The target was (+)-lariciresinol reductase from the Heliantheae alliance.

Target sequence: METKSKVLIIGGTGHLGKRLVKASLEQGHETYVLQRPDVGVNIEKVQMLLSFKKHGAHLVNGSFHDHQSLVDAVKQVDVVICAMSGDFHISSHPLLLQLKLVAAIKEAGNVKVKYLYACTDVPIFVDEDDIAAYTIKTIDDPRTLNKTLYIRPPANILSQRQLVEIWEKLIGKVLKKSSLSEKQFLDSLKEKDYIEQAAMTHFYHFFYEGCLANFEIGDDAEEASDLYPDIKYTRVEDYLKQYI

Starting minibinder sequence: MKLIMFNRPFLLKLNDGKVYLVTDKLKFSDDGEIAYYEVYQFLPDGSYKKFYAFLNDDGTASLYDEDGNVVNKID

Co-folded model of the target and the binder:
Amino acid sequence: METKSKVLIIGGTGHLGKRLVKASLEQGHETYVLQRPDVGVNIEKVQMLLSFKKHGAHLVNGSFHDHQSLVDAVKQVDVVICAMSGDFHISSHPLLLQLKLVAAIKEAGNVKVKYLYACTDVPIFVDEDDIAAYTIKTIDDPRTLNKTLYIRPPANILSQRQLVEIWEKLIGKVLKKSSLSEKQFLDSLKEKDYIEQAAMTHFYHFFYEGCLANFEIGDDAEEASDLYPDIKYTRVEDYLKQYI
Amino acid sequence: MKLIMFNRPFLLKLNDGKVYLVTDKLKFSDDGEIAYYEVYQFLPDGSYKKFYAFLNDDGTASLYDEDGNVVNKID
């Protein structure tokens, strides 16, 4: 009988995290969910954690303000999944917490950290259930060690025009189409406050002029739908049908 | 031990009001002992400055320029 890795999920009550917990349990992993001290002030999160426990997850106490508690939590497992990634909103919190987590893992494991980064590009739709399914598949897959995994399912790589055409087909109407030029977009920034202007300028330079050029394809990257072709990811058209 | 992370680039606002873009990948020192992030500040003229964020012993982090000077603190 093959023994599946024990998994600790951090951020398990978040939108992606709850899907990771479900997928981990469904795929037969001994699943641990970090319970932080401040979760008790959120009734919805408490109910979610109790539901995880009812379905077989182990709740593990740990605090980013108590280094030893993190060390003790990560010692119990073979794989740590950190689902606390920031979004494009302004935030100082995620960087510090991730650095603290890595420090705890290095102390607990006494070995090299082996990591997988799951990335989704901004213009690509990926159902979060599919992200979770792909992610759990990587846990015991040696092809993913020390790799970046891009989740870029090819049928969902769509231009804005293609997305609109799919929606028109679904609703039975032809919409009037307009676009902003790069000049119009940049000119719109002049009317924003400083924080919003700084954020949009940073993202514009990162994603439109620099970030794809900084994605040099090397031997350290894989694409999830290529590795796991048996996973039938949700197509944009099928997802959009839910809103008709 | 395997660590799986869902990093996306995000904005870091510090106490002095400065905003930085954090890349989605952790980096490690040459000896593999210390993790850090690369952090960018884009300037209005389209250029950028590169910085490094490292964890301090007290649980805060410091932002270093390319010359190794501490230029900011993350707490």

Every structure and binding outcome here came from computation, and none was measured.

F6I was predicted to make binding stronger. At binder position 6, in the first strand, isoleucine kept phenylalanine's contacts with the target's Leu16, Leu20, Ile81 and Thr135, gave up Ala83, Ala118 and Ile131, and gained a backbone hydrogen bond with Cys82. The smaller, β-branched side chain probably helped the strands pair while still filling this hydrophobic pocket. The mutant became the incumbent, the design on which further mutations were made.

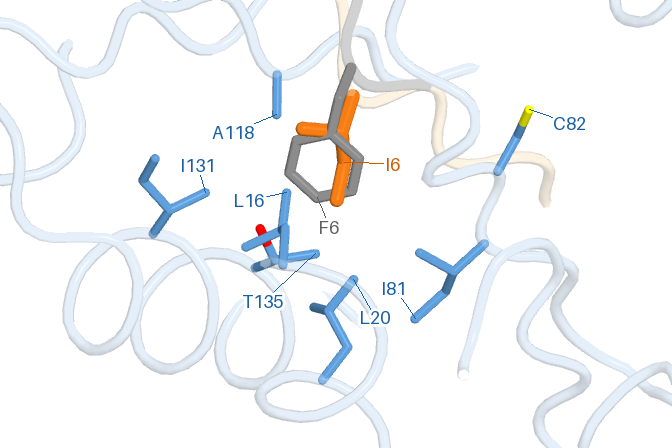
F6I, with the old side chain in gray, the new one in orange, and target residues including Leu16, Leu20, Ile81 and Cys82 in blue. Each close-up shows one of several predicted models, with close polar atoms joined by dashes; some don't hold up in repeat predictions, and the text doesn't count them.

Carrying P9D, the modelled complex appeared less stable than the incumbent. This binder loop residue traded the target's Phe206 for His202, while binder Leu11 and Phe42 both lost touch with that histidine. Replacing a rigid, nonpolar ring with a charge may have loosened the loop beside a hydrophobic surface. Pro9 stayed.

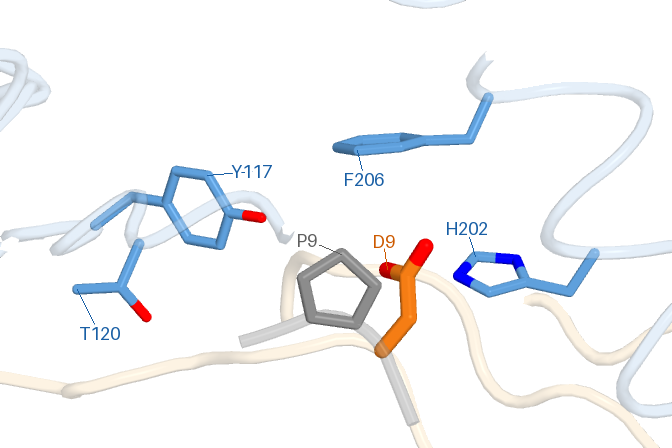
P9D with target residues Tyr117, Thr120, His202 and Phe206.

The I4M/G32K mutant was expected to bind far less avidly than the incumbent. Methionine preserved the first strand's contacts with target Val79 and Ile81 and reached farther, to Thr135 and Ile139. In a binder loop, lysine lost glycine's backbone hydrogen bond to target Lys106 and found no lasting partner. Charge repulsion or the loss of glycine's flexibility could be responsible, though the methionine could not be cleared. Both were dropped.

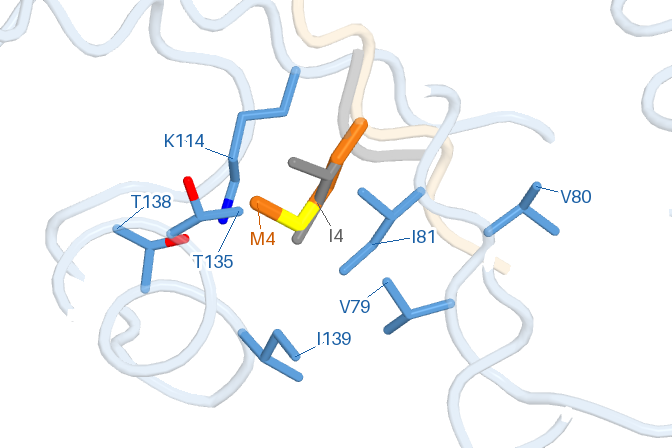
I4M with target residues including Val79, Ile81, Thr135 and Ile139.

L21P/D24P strengthened predicted binding. Both positions lay in the binder's third strand. Leu21 had rested against target His202 and Phe206, whereas Pro21 met His205. Asp24 had only grazed target Cys119, but Pro24 sat against Leu95 and made a backbone hydrogen bond to Tyr117. Proline often disrupts strands, yet here it may have fixed a useful bend while putting a nonpolar ring beside a leucine. The pair entered the incumbent together, with their separate contributions unknown.

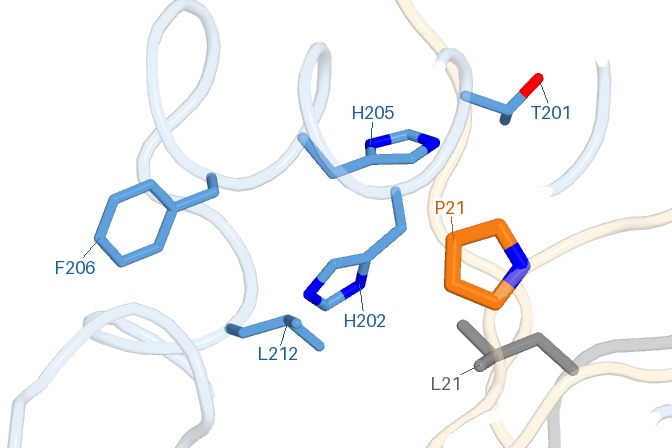
L21P with target residues including His202, His205 and Phe206.

With M5Q/R8I, the computed complex looked far less stable than the incumbent. Binder Gln5 hydrogen-bonded to target Gln98, but its backbone paired with Tyr117 in place of methionine's partners, Leu116 and Ala118. In the following loop, Ile8 gave up arginine's salt bridge to target Glu128. The altered pairing, a polar group in a largely nonpolar site and the missing charge could each have contributed. Neither mutation was kept.

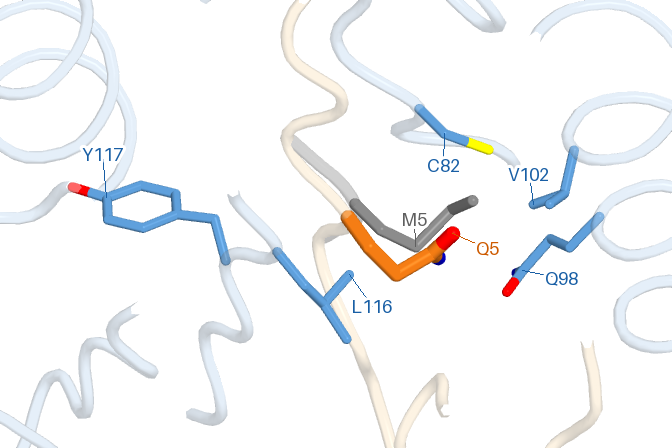
M5Q with target residues including Cys82, Gln98, Leu116 and Tyr117.

The K2Y/N72P mutant was predicted to bind much less tightly than the incumbent. Binder Tyr2 retained the backbone pairing with target Asp78 and Val80 and added contacts with Lys112, Lys114 and Leu145, but lost lysine's hydrogen bond to the Ile139 backbone. Pro72 gave up a faint contact with target Ser92 and may have distorted the binder's seventh strand. The added contacts evidently did not compensate, and the pair was discarded.

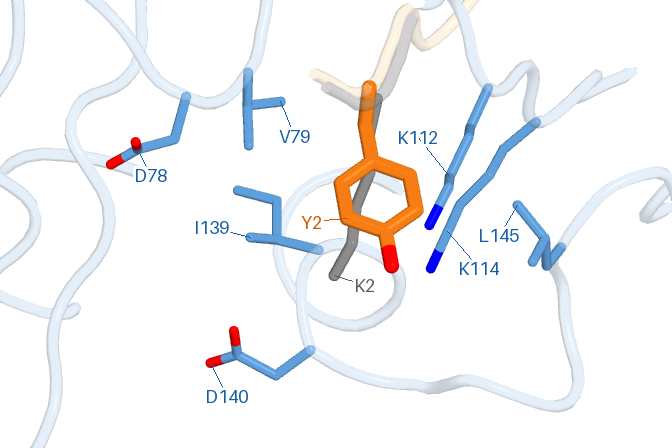
K2Y with target residues including Asp78, Lys112, Lys114 and Ile139.

A35I made modelled binding weaker. Alanine in the binder's fourth strand touched target Val102, and isoleucine extended to Lys106 as well. Elsewhere, hydrogen bonds from binder Asn7 to target Gln98 and from binder Asp75 to target His93 disappeared. The extra bulk may have nudged a close-fitting surface out of place, so Ala35 remained.

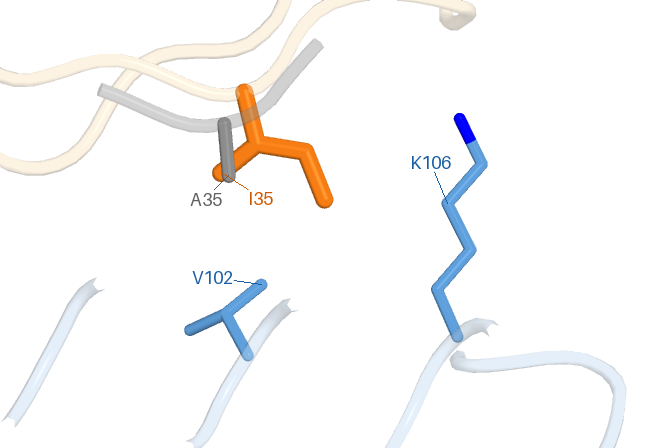
A35I with target residues Val102 and Lys106.

Carrying M5Y/G59M, the predicted complex appeared less stable than the incumbent. Binder Tyr5 still touched target Gln98 but lost Cys82 and the backbone bonds to Leu116 and Ala118. In the sixth strand, Met59 reached target His67 and Lys100, where glycine had made little contact. Both substitutions tried at position 5 disturbed its strand pairing, suggesting that slender, nonpolar methionine fitted better, although neither was tested alone. The incumbent stood.

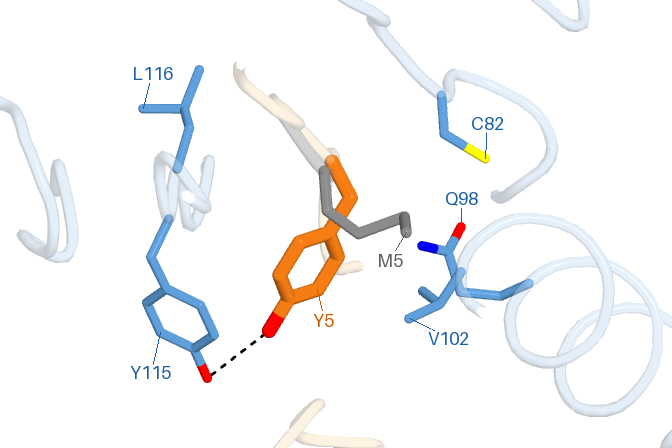
M5Y with target residues including Cys82, Gln98 and Leu116.

The K2S/L11K mutant was expected to bind far less avidly than the incumbent. Binder Ser2 kept its strand pairing but no longer reached target Val79 or the Ile139 backbone. In the second strand, Lys11 held on to target Ile90 while losing Phe88, Ala198 and the backbone bond with Ser91. Shortening one side chain and placing a charge in a hydrophobic patch were both plausible costs, and neither change went forward.

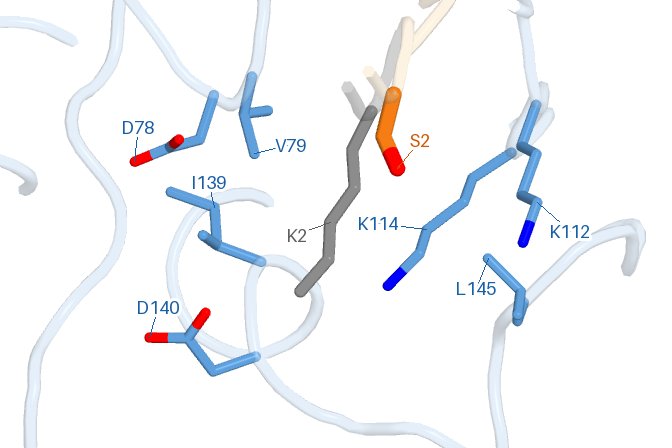
K2S with target residues including Asp78, Val79 and Ile139.

N7Y weakened computed binding. At the end of the binder's first strand, tyrosine maintained the contact with target Tyr117 and the backbone bond with Ala118, but lost asparagine's hydrogen bond to Gln98. With no other contacts changing, this suggested that the small amide suited the site better than a bulky ring. Asn7 was retained.

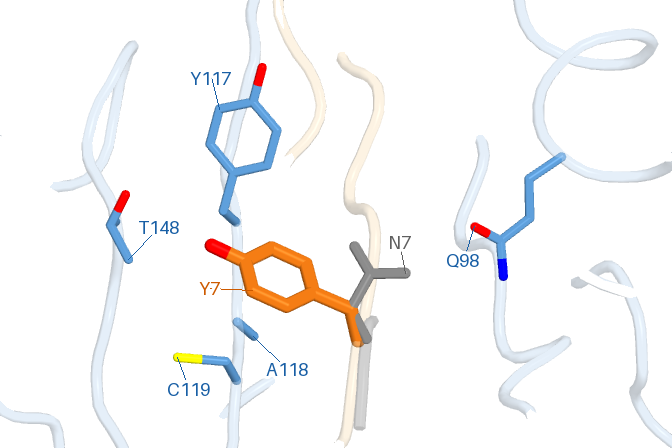
N7Y with target residues including Gln98, Tyr117 and Ala118.

With R8S/Y37F, the modelled complex appeared about as stable as the incumbent, which stayed in place. Binder Ser8 lost the salt bridge to target Glu128. In the fourth strand, Phe37 still lay against target Leu95, Gln98 and Leu99, but lacked the hydroxyl to hydrogen-bond with Gln98. Neither polar interaction seemed essential, although a gain at one position could have masked a loss at the other.

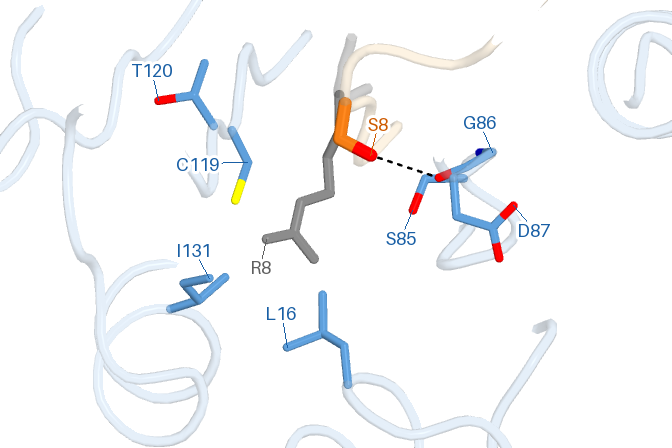
R8S with target residues including Ser85, Gly86 and Cys119.

The F28M/Y40R mutant was predicted to bind about as well as the incumbent. Binder Phe28 had leaned on target Val102 and Tyr115, while methionine only brushed Tyr115. Likewise, Arg40 kept just a trace of tyrosine's contact with target Phe215. The contacts did not explain why losing this aromatic packing cost so little. The mutations were not adopted.

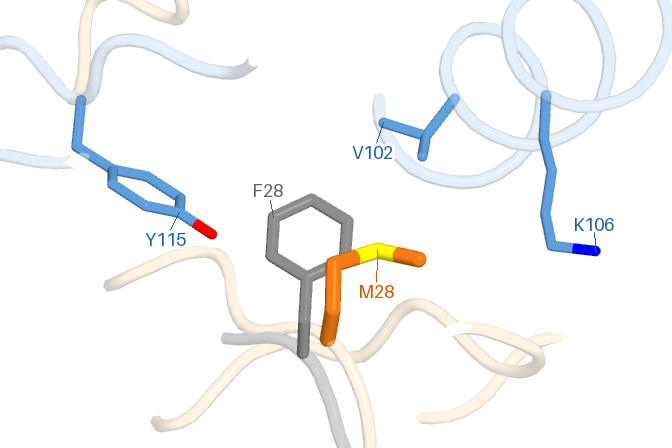
F28M with target residues Val102, Lys106 and Tyr115.

P9S/P24W made predicted binding much weaker. In the binder loop, Ser9 kept target Val122 but lost Leu212. Trp24 spread across target Ser85, Leu95 and Gln98 and hydrogen-bonded to Gln98, while its backbone bond to Tyr117 and binder Asn7's bond to Gln98 vanished. The large ring may have crowded the site, and removing both prolines may have relaxed a useful backbone shape. Both prolines stayed.

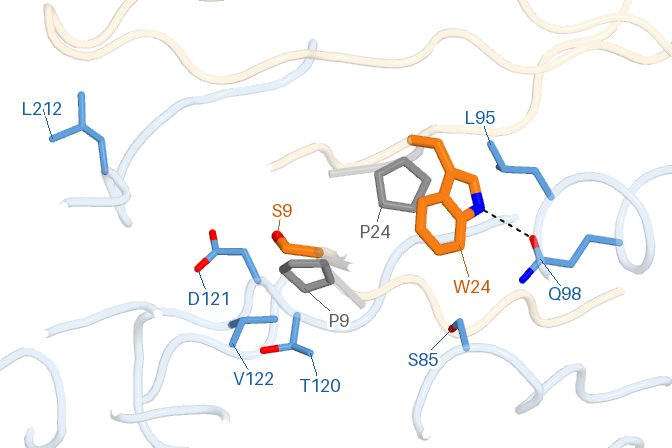
P9S/P24W with target residues including Leu95, Gln98, Val122 and Leu212.

Carrying Y37L, the computed complex appeared more stable than the incumbent. Leucine gave up tyrosine's interactions with target Gln98 but remained against Leu95 and Leu99. Binder Val39 now reached target Leu95, binder Phe10 met target Pro94, and binder Leu26 met target Tyr115. Since phenylalanine here had brought no gain in a double mutant, the benefit may have come from a smaller aliphatic side chain letting its neighbours settle. This mutant became the incumbent.

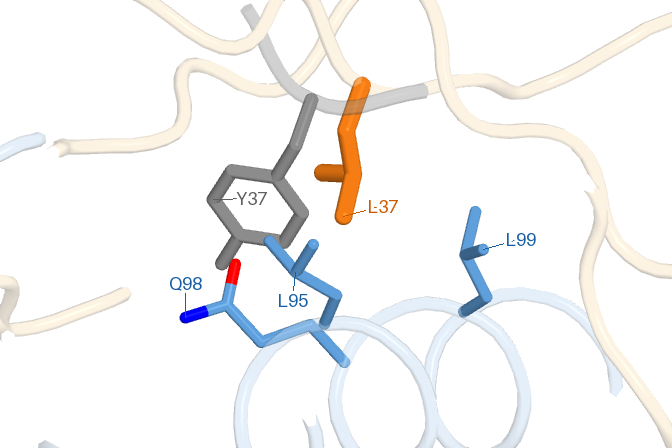
Y37L with target residues Leu95, Gln98 and Leu99.

The K25R mutant was expected to bind about as avidly as the incumbent. In the binder's third strand, arginine reproduced lysine's hydrogen bond to target Thr148 and its contact with Ile217, and added a bond to the Ile217 backbone. Either long, positive side chain seemed to serve, perhaps because the new bond merely replaced one to water. Lys25 was kept.

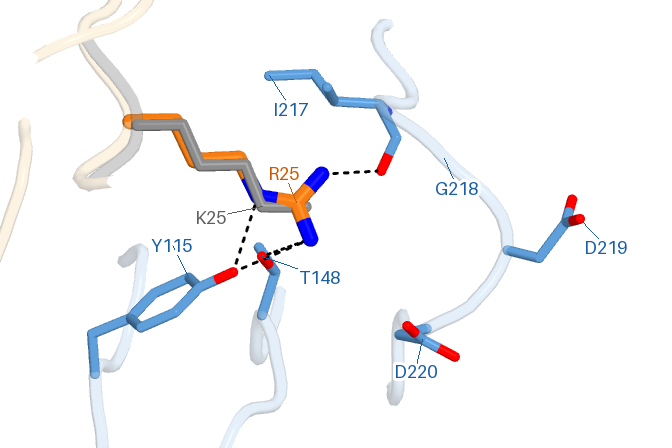
K25R with target residues including Thr148 and Ile217.

L3K/Y36R made modelled binding far weaker. Binder Leu3 had nestled against target Val80 and Ile105, with its backbone paired to Lys114. Lysine instead lay by Val79, Tyr115 and Ile139, and the whole binder shifted, costing its Ile6 the contacts with target Ile81 and Thr135. Binder Arg36 lost only a glancing contact with target Leu99. A charge at hydrophobic position 3 was the likelier cause, though it was not isolated. Both mutations were rejected.

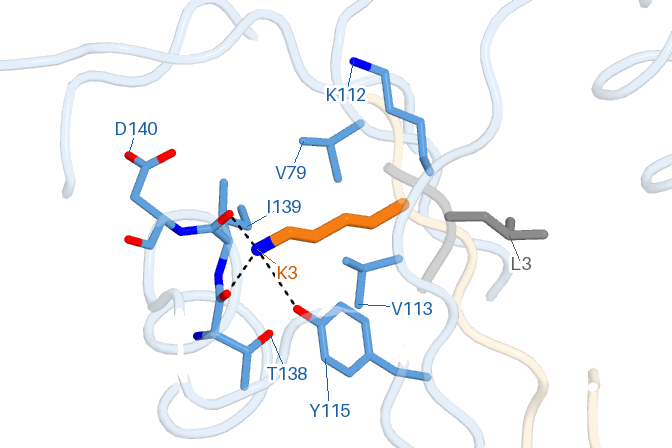
L3K with target residues including Val79, Tyr115, Thr138 and Ile139.

The best design overall carried F6I/L21P/D24P/Y37L. It was predicted to bind far better than the starting minibinder, with a confidently modelled interface.

Final sequence: MKLIMINRPFLLKLNDGKVYPVTPKLKFSDDGEIAYLEVYQFLPDGSYKKFYAFLNDDGTASLYDEDGNVVNKID

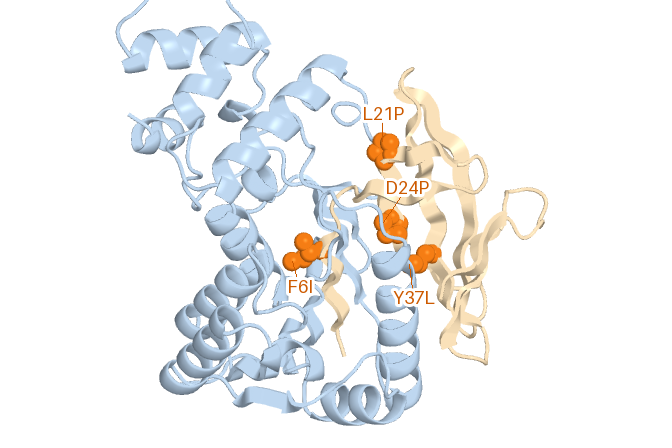
The final complex, with the target in pale blue, the binder in pale orange, and side chains that differ from the start as orange spheres.

The predictions favored a binder whose first strand paired with the target along Asp78 to Cys82 on one side and Lys114 to Ala118 on the other. That strand did best with lysine at position 2, nonpolar Leu3, Ile4 and Met5, β-branched isoleucine at 6, and a small amide at 7 to reach target Gln98. Only the preferences at 6 and 7 rested on single mutations.

Beyond that strand, the models favored hydrophobic Leu11 against target Ile90, and compact nonpolar residues (Pro24, Ala35 and Leu37) along the target helix bearing Leu95, Leu99 and Val102. Proline was preferred at binder position 9, and jointly at 21 and 24. Position 25 accepted lysine or arginine, while 8, 28 and 40 each tolerated a change within a double mutant. The predictions argued against aspartate at 9 and extra bulk at 6, 7, 35 or 37, and more tentatively against lysine at 3, 11 or 32 and tryptophan at 24. Added contacts were a poor guide when they came at the expense of existing hydrogen bonds or strand pairing.